# Fitting a nanobody to a Polyangiaceae lipocalin-like protein

The site on this lipocalin-like domain-containing protein from Polyangiaceae sets aromatic and aliphatic side chains beside charges of both signs. A binder has to cover the greasy surface while compensating for any water it strips from the charged groups.

All structures and binding outcomes described here are computed, not measured. Residues are numbered sequentially along each chain, without an antibody numbering scheme.

Target sequence: MRTRVSTALALAIALPAVAGCSKSPRDRLQGRWLGESIVNAPSDQVTRATGWVTGTALDFSGSKVTVTIPAESPRNGTFKVTKAEGDRLTVAFLRPEGSRDEAEFQMGPDDKKLHWNIGGGQEIVLAKIQN

Starting nanobody: EVQLVESGGGLVQPGGSLRLSCAASGFTLSNYVSSWVRQAPGKGLEWIGRIDNDGSTSYNPSLKSLVTISRDNSKNTLYLQMNSLRAEDTATYYCATEDDDGLPAVIRYWGQGTTVTVSS

Backbone model:
Amino acid sequence: MRTRVSTALALAIALPAVAGCSKSPRDRLQGRWLGESIVNAPSDQVTRATGWVTGTALDFSGSKVTVTIPAESPRNGTFKVTKAEGDRLTVAFLRPEGSRDEAEFQMGPDDKKLHWNIGGGQEIVLAKIQN
Amino acid sequence: EVQLVESGGGLVQPGGSLRLSCAASGFTLSNYVSSWVRQAPGKGLEWIGRIDNDGSTSYNPSLKSLVTISRDNSKNTLYLQMNSLRAEDTATYYCATEDDDGLPAVIRYWGQGTTVTVSS
């Protein structure tokens, strides 16, 4: 196995197949995330809340974010990751008029799920679009 | 306890008008963004419009000419005025509050809904 790397010196450096170069928190967010489910919604509201969440999307592109909800024009702004503790991210959203809000996310395994803490013990789970 | 209770639904003839109410308790409605959302039988949720905490409204473009959203802060009540109703407006109508965090359109609280049937 190691004998294949004739430029061993350059090699070892070149590309350890399992090298753990972590993406920045901003890079981990990039792409489109579709609402999938809601955790801890009140039981008499869960069906409506789930229906709404599955029509919701977050699209992170560079420093821009677009929020889509059912039948509404997308809401646009910019974002900045203001705190990152492993998979737990604090993200500031900035509107064009200058107002600022913060959201708490937890990145799921392999960056395939995004868990959005919306307060009140509730959490929206979004899935990254693979195709 | 936070509650949203819709009322005013019922049977109405095509071309008619109806005003729905949503009484809020446990919180001050004017501190939140409030929305009307409907669901026709066998269909998904459809956003009708919203009223921001400052009173500004925005509407689903396909419904804009038919609906008006208002709020009476002294009664802590949200209203949906609907005009020129058609059979396709038959649905359960919900009021809902959005979290006031800027970009995300996160609905925190839902009412149980009131049913409107438009039929001859």

At the start, the binder's framework rests against the target helix bearing Trp52, while its third complementarity-determining loop (CDR3) reaches target Phe93 and Trp116. Each mutant is built from, and compared with, the incumbent: the best design so far.

## 1. Asp100Ser and Tyr109Thr

Predicted affinity rises with the CDR3 swaps Asp100Ser and Tyr109Thr, and both are kept. Binder Asp100 only grazes target Arg95, and serine finds no lasting partner; position 109 brushes target Gln45 either way. These marginal contacts do not explain the gain.

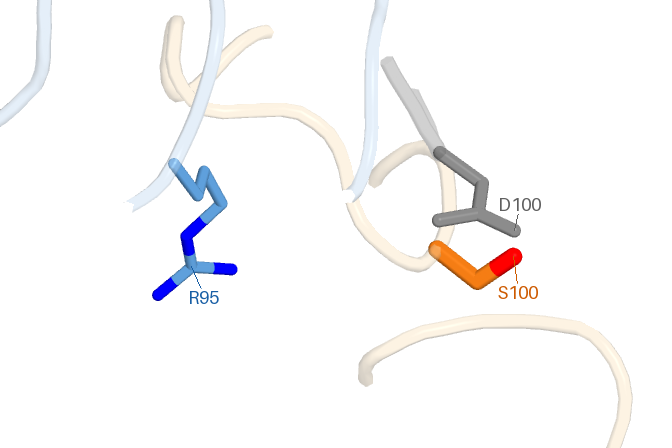
Asp100Ser near target Arg95, with the old side chain gray, the new one orange and the target residue blue. Only one of the repeated predictions is pictured each time, with dashes for its possible hydrogen bonds; a bond that most other predictions lack is treated as absent in the text.

## 2. Asp52Tyr and Pro104Ser

Pairing Asp52Tyr in CDR2 with Pro104Ser in CDR3 is computed to be favorable, giving a new incumbent. Binder position 52 has no stable contact before or after. Serine gives up proline's packing against target Phe93, keeps target Trp116, and hydrogen-bonds to target Asp101 through both backbone and side chain. Unlike proline, it has donors to offer a carboxylate, which may help here.

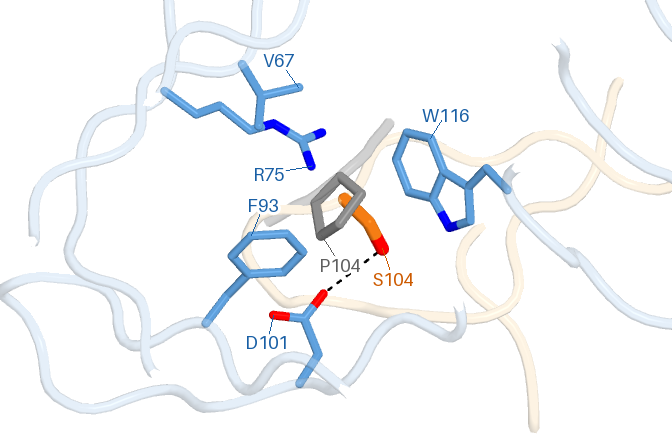
Pro104Ser among target Val67, Arg75, Phe93, Asp101 and Trp116.

## 3. Ser100Asp and Ser104Pro

With the reversions Ser100Asp and Ser104Pro, predicted affinity falls, so the incumbent stays. Both serines hydrogen-bond to target Asp101 in the incumbent. The mutant loses those bonds and sets binder Asp100 beside that same acid, plausibly trading attraction for repulsion. Some framework packing on target Trp52 also disappears.

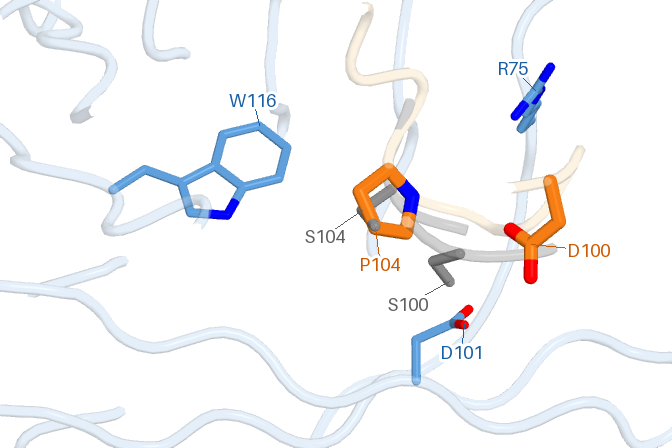
Ser104Pro and Ser100Asp with target Arg75, Asp101 and Trp116.

## 4. Gly102Ser and Thr109Ser

The CDR3 swaps Gly102Ser and Thr109Ser lower predicted affinity and are dropped. Binder Ser102 keeps the backbone hydrogen bond to target Arg75 and adds a bond to target Asp101, while position 109 remains peripheral. Binder Arg108, however, leaves target Gly119. Losing glycine's backbone freedom may cost more than the added bond repays.

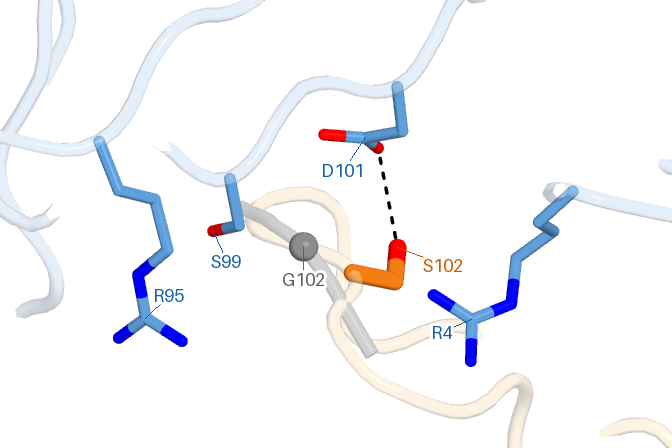
Gly102Ser with target Arg4, Arg95, Ser99 and Asp101.

## 5. Glu98Gln and Leu103His

Glu98Gln and Leu103His, both in CDR3, leave predicted affinity about level, and the incumbent stands. Glutamine forfeits a salt bridge to target Arg75. Leucine lies against a broad patch including target Val65, Val67 and Phe93, whereas the more polar histidine only skims target Val67 and Arg95. The contacts do not explain why these losses cost so little.

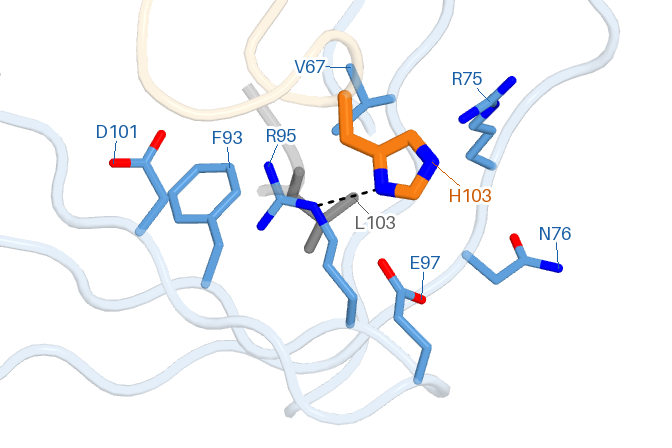
Leu103His amid target Val67, Arg75, Phe93, Arg95 and Asp101.

## 6. Ile107Tyr and Arg108Thr

The modelled interface deteriorates with Ile107Tyr and Arg108Thr in CDR3; neither is kept. Tyrosine rests on target Trp52, as isoleucine does. Threonine retains the backbone bond to target Gln122 but loses arginine's hydrogen bond to target Ile118 and its packing on target Ile118 and Gly119. Its shorter reach is a plausible cause, although binder Trp110 also parts from target Ala49.

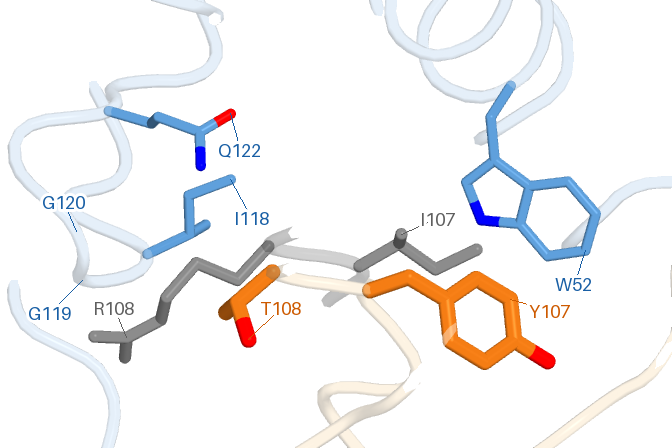
Arg108Thr and Ile107Tyr with target Trp52, Ile118, Gly119, Gly120 and Gln122.

## 7. Arg50Asp and Gly102Gln

Predicted affinity falls steeply with Arg50Asp in CDR2 and Gly102Gln, and the mutant is discarded. In the incumbent, binder Arg50 forms a salt bridge with target Glu72, and the Gly102 backbone bonds to target Arg75. Aspartate could repel target Glu72, but the mutant cannot be placed reliably, so its contacts are unknown.

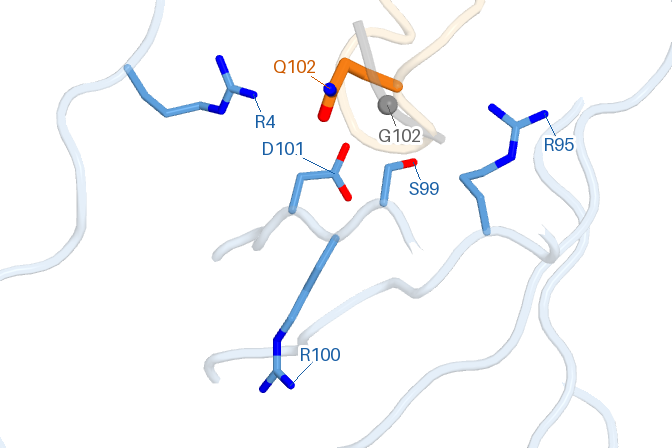
Gly102Gln with target Arg4, Arg95, Ser99, Arg100 and Asp101.

## 8. Gly102Glu and Arg108Gly

Together, Gly102Glu and Arg108Gly are computed to be strongly unfavorable, leaving the incumbent in place. Again no trustworthy binding geometry emerges. The swaps replace a flexible glycine and remove the side chain that reaches target Ile118 and Gly119; either change could be responsible.

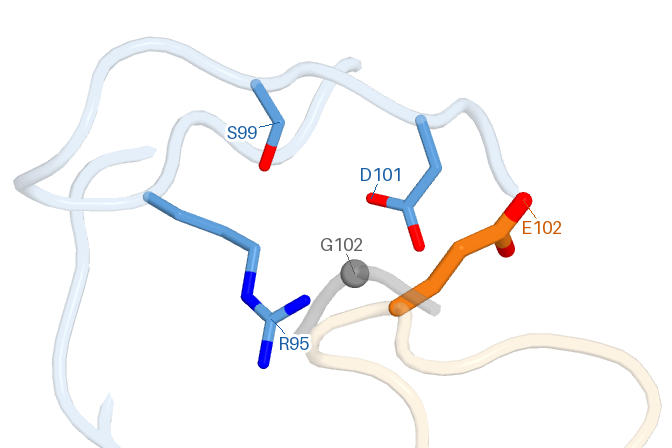
Gly102Glu with target Arg95, Ser99 and Asp101.

## 9. Glu98Ala, Ser104Pro and Ala105Glu

Predicted affinity increases with Glu98Ala, Ser104Pro and Ala105Glu, and all three carry forward. The salt bridge to target Arg75 passes from binder position 98 to 105, where alanine offered only packing on target Ile69. Proline exchanges serine's hydrogen bonds for nonpolar contact with target Val67 and Phe93, and binder Asp101 gains a salt bridge to target Arg95. Since proline also appears in the unfavorable mutant 3, its value probably depends on the surrounding loop.

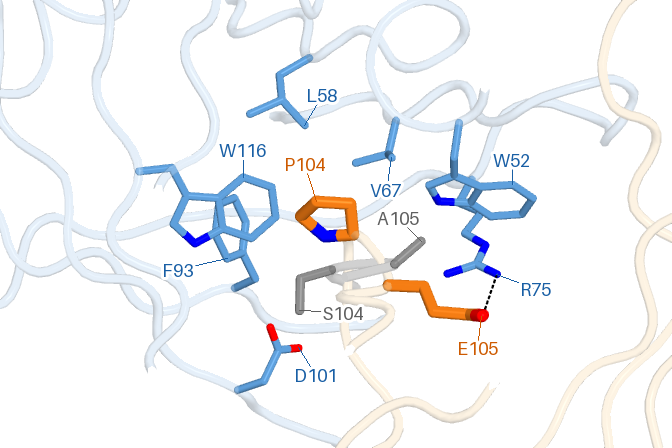
Ser104Pro and Ala105Glu among target Trp52, Val67, Arg75, Phe93, Asp101 and Trp116.

## 10. Asp101Lys and Ile107Phe

With Asp101Lys and Ile107Phe in CDR3, the modelled interface improves, and this mutant becomes the incumbent. Binder position 101 trades its salt bridge with target Arg95 for a backbone-to-backbone hydrogen bond with target Glu102. The loop resettles: binder Gly102 releases target Arg75 and Arg95, and binder Leu103 reaches target Trp116. Phenylalanine takes over the packing on target Trp52 and may suit that flat ring better, but neither swap is tested alone.

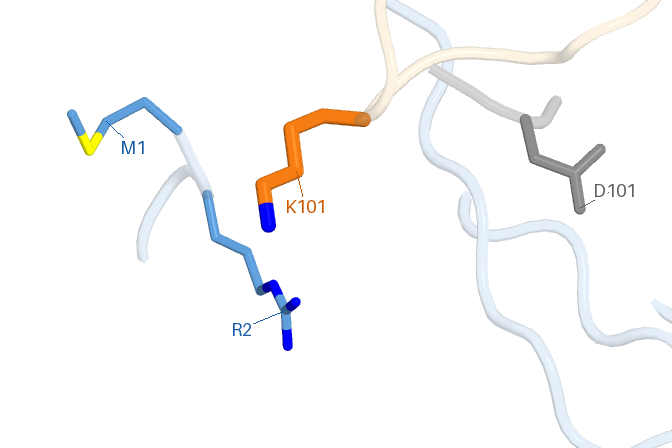
Asp101Lys with target Met1 and Arg2, the old binder overlaid on the new pose.

## 11. Leu103Tyr and Pro104Asp

Predicted affinity is lower with Leu103Tyr and Pro104Asp, so both are set aside. Tyrosine keeps leucine's partners and adds target Val67 and Arg95. Aspartate replaces a proline that now makes only glancing contact, and pairs with target Arg75 and Arg95. However, it sits near target Asp101, and binder Glu105 loses the bridge to target Arg95 that it holds in the incumbent. Crowded acids may outweigh the added contacts.

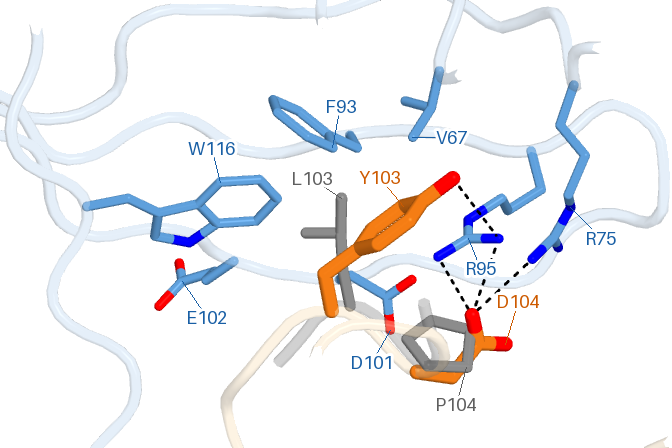
Leu103Tyr and Pro104Asp among target Val67, Arg75, Phe93, Arg95, Asp101 and Trp116.

## 12. Lys101Ser, Gly102Tyr and Pro104Asp

Combining Lys101Ser, Gly102Tyr and Pro104Asp decreases predicted affinity sharply; the incumbent remains. The binder backbone at 101 switches from target Glu102 to Arg95, and tyrosine lies against target Phe93, Arg95 and Asp101, whereas glycine makes little contact. Binder Asp104 again takes both target arginines while Glu105 loses target Arg95, suggesting that the two acids compete.

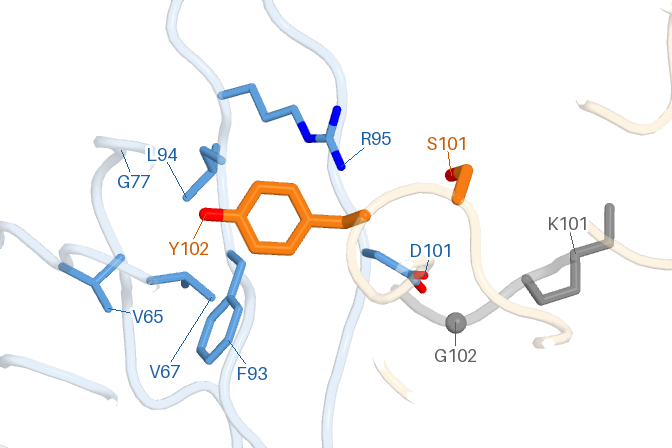
Gly102Tyr and Lys101Ser with target Val67, Phe93, Arg95 and Asp101, the old binder overlaid on the new pose.

## 13. Pro104Arg and Arg108Phe

The modelled interface deteriorates greatly with Pro104Arg and Arg108Phe, and neither is adopted. Binder Arg104 gains a salt bridge to target Asp101 and packs against that residue and target Trp116, apparently displacing binder Leu103 from both. Phenylalanine at 108 finds no stable partner, giving up target Gly119 and Gln122. The new ion pair seems a poor exchange for these losses.

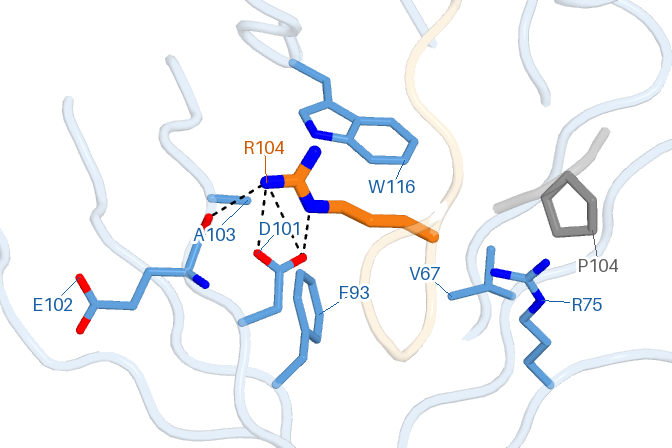
Pro104Arg with target Arg75, Asp101, Glu102, Ala103 and Trp116, the old binder overlaid on the new pose.

## 14. Arg50Gln and Leu103Trp

Predicted affinity is essentially unchanged by Arg50Gln and Leu103Trp, so the incumbent is retained. Binder Arg50 by now lacks its salt bridge, and glutamine removes a positive charge near target Arg75. Tryptophan keeps target Phe93 but leaves Trp116 for a patch including Val65 and Val67. Binder Tyr52 picks up target Arg95 as binder Glu105 loses it, so gains and losses may cancel.

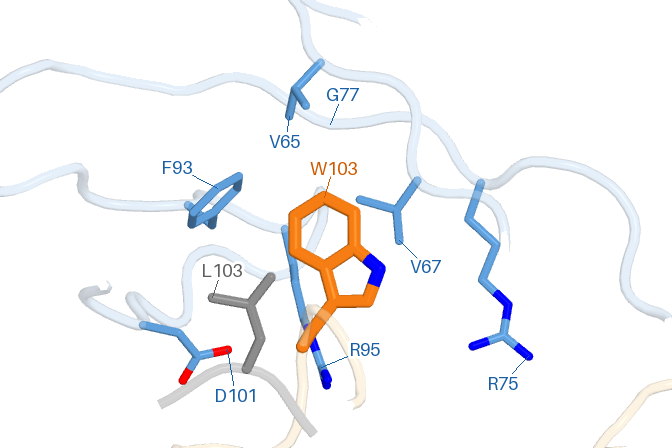
Leu103Trp among target Val65, Val67, Arg75, Phe93, Arg95 and Asp101.

## 15. Tyr52Asn, Gly102Asn and Glu105Lys

Tyr52Asn, Gly102Asn and Glu105Lys give much lower predicted affinity and are not kept. Binder position 52 loses only a faint contact with target Arg75, and Asn102 adds a hydrogen bond to target Trp116. Lysine pairs with target Glu72 but abandons glutamate's bridges to target Arg75 and Arg95. That charge reversal is a likely contributor, though the loss of glycine may also matter.

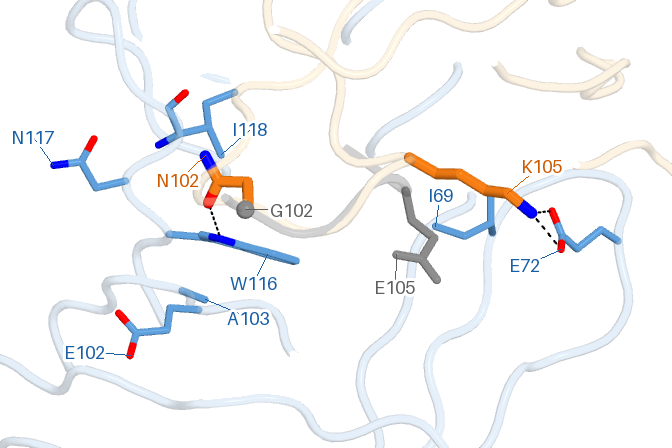
Glu105Lys and Gly102Asn with target Ile69, Glu72, Glu102, Trp116 and Ile118.

## The resulting design

Mutant 10 is the best overall, with far higher predicted affinity than the start and a confidently modelled interface. It carries Asp52Tyr, Glu98Ala, Asp100Ser, Asp101Lys, Ala105Glu, Ile107Phe and Tyr109Thr.

Final sequence: EVQLVESGGGLVQPGGSLRLSCAASGFTLSNYVSSWVRQAPGKGLEWIGRIYNDGSTSYNPSLKSLVTISRDNSKNTLYLQMNSLRAEDTATYYCATADSKGLPEVFRTWGQGTTVTVSS

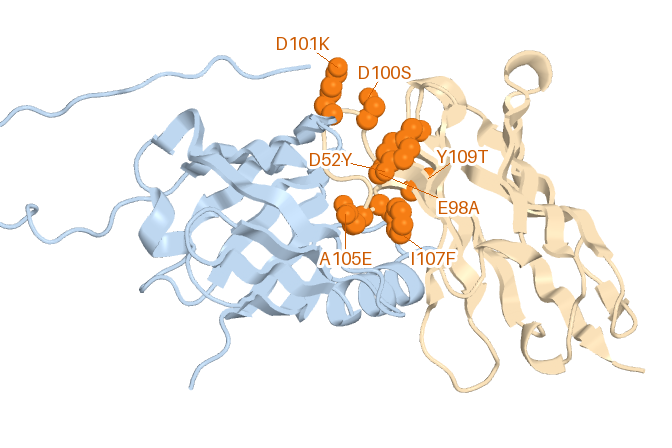
The whole final complex, with the target pale blue, the binder pale orange and side chains that differ from the start as orange spheres.

## What this target wants

Every mutant combines swaps, so preferences at single positions are inferences. The predictions favor hydrophobic cover for target Trp52, supplied by binder Phe107 and the unvaried framework residues Val37, Leu45, Trp47 and Trp110. Nonpolar binder Leu103 and Val106 extend that cover across target Phe93, Trp116 and Ile118, although histidine and tryptophan appear tolerable at 103.

Among polar contacts, the predictions favor an acid at binder 105 facing target Arg75 and Arg95, and a long arginine at 108 beside target Gly119. Binder Lys101 bonds through its backbone, so a need for its charge is unproven.

The predictions also favor a small, flexible glycine at binder 102, since every mutant replacing it fares worse. They argue against replacing binder Arg108, reversing the charge at 105, putting either charge at 104, or placing an acid at 100 beside target Asp101.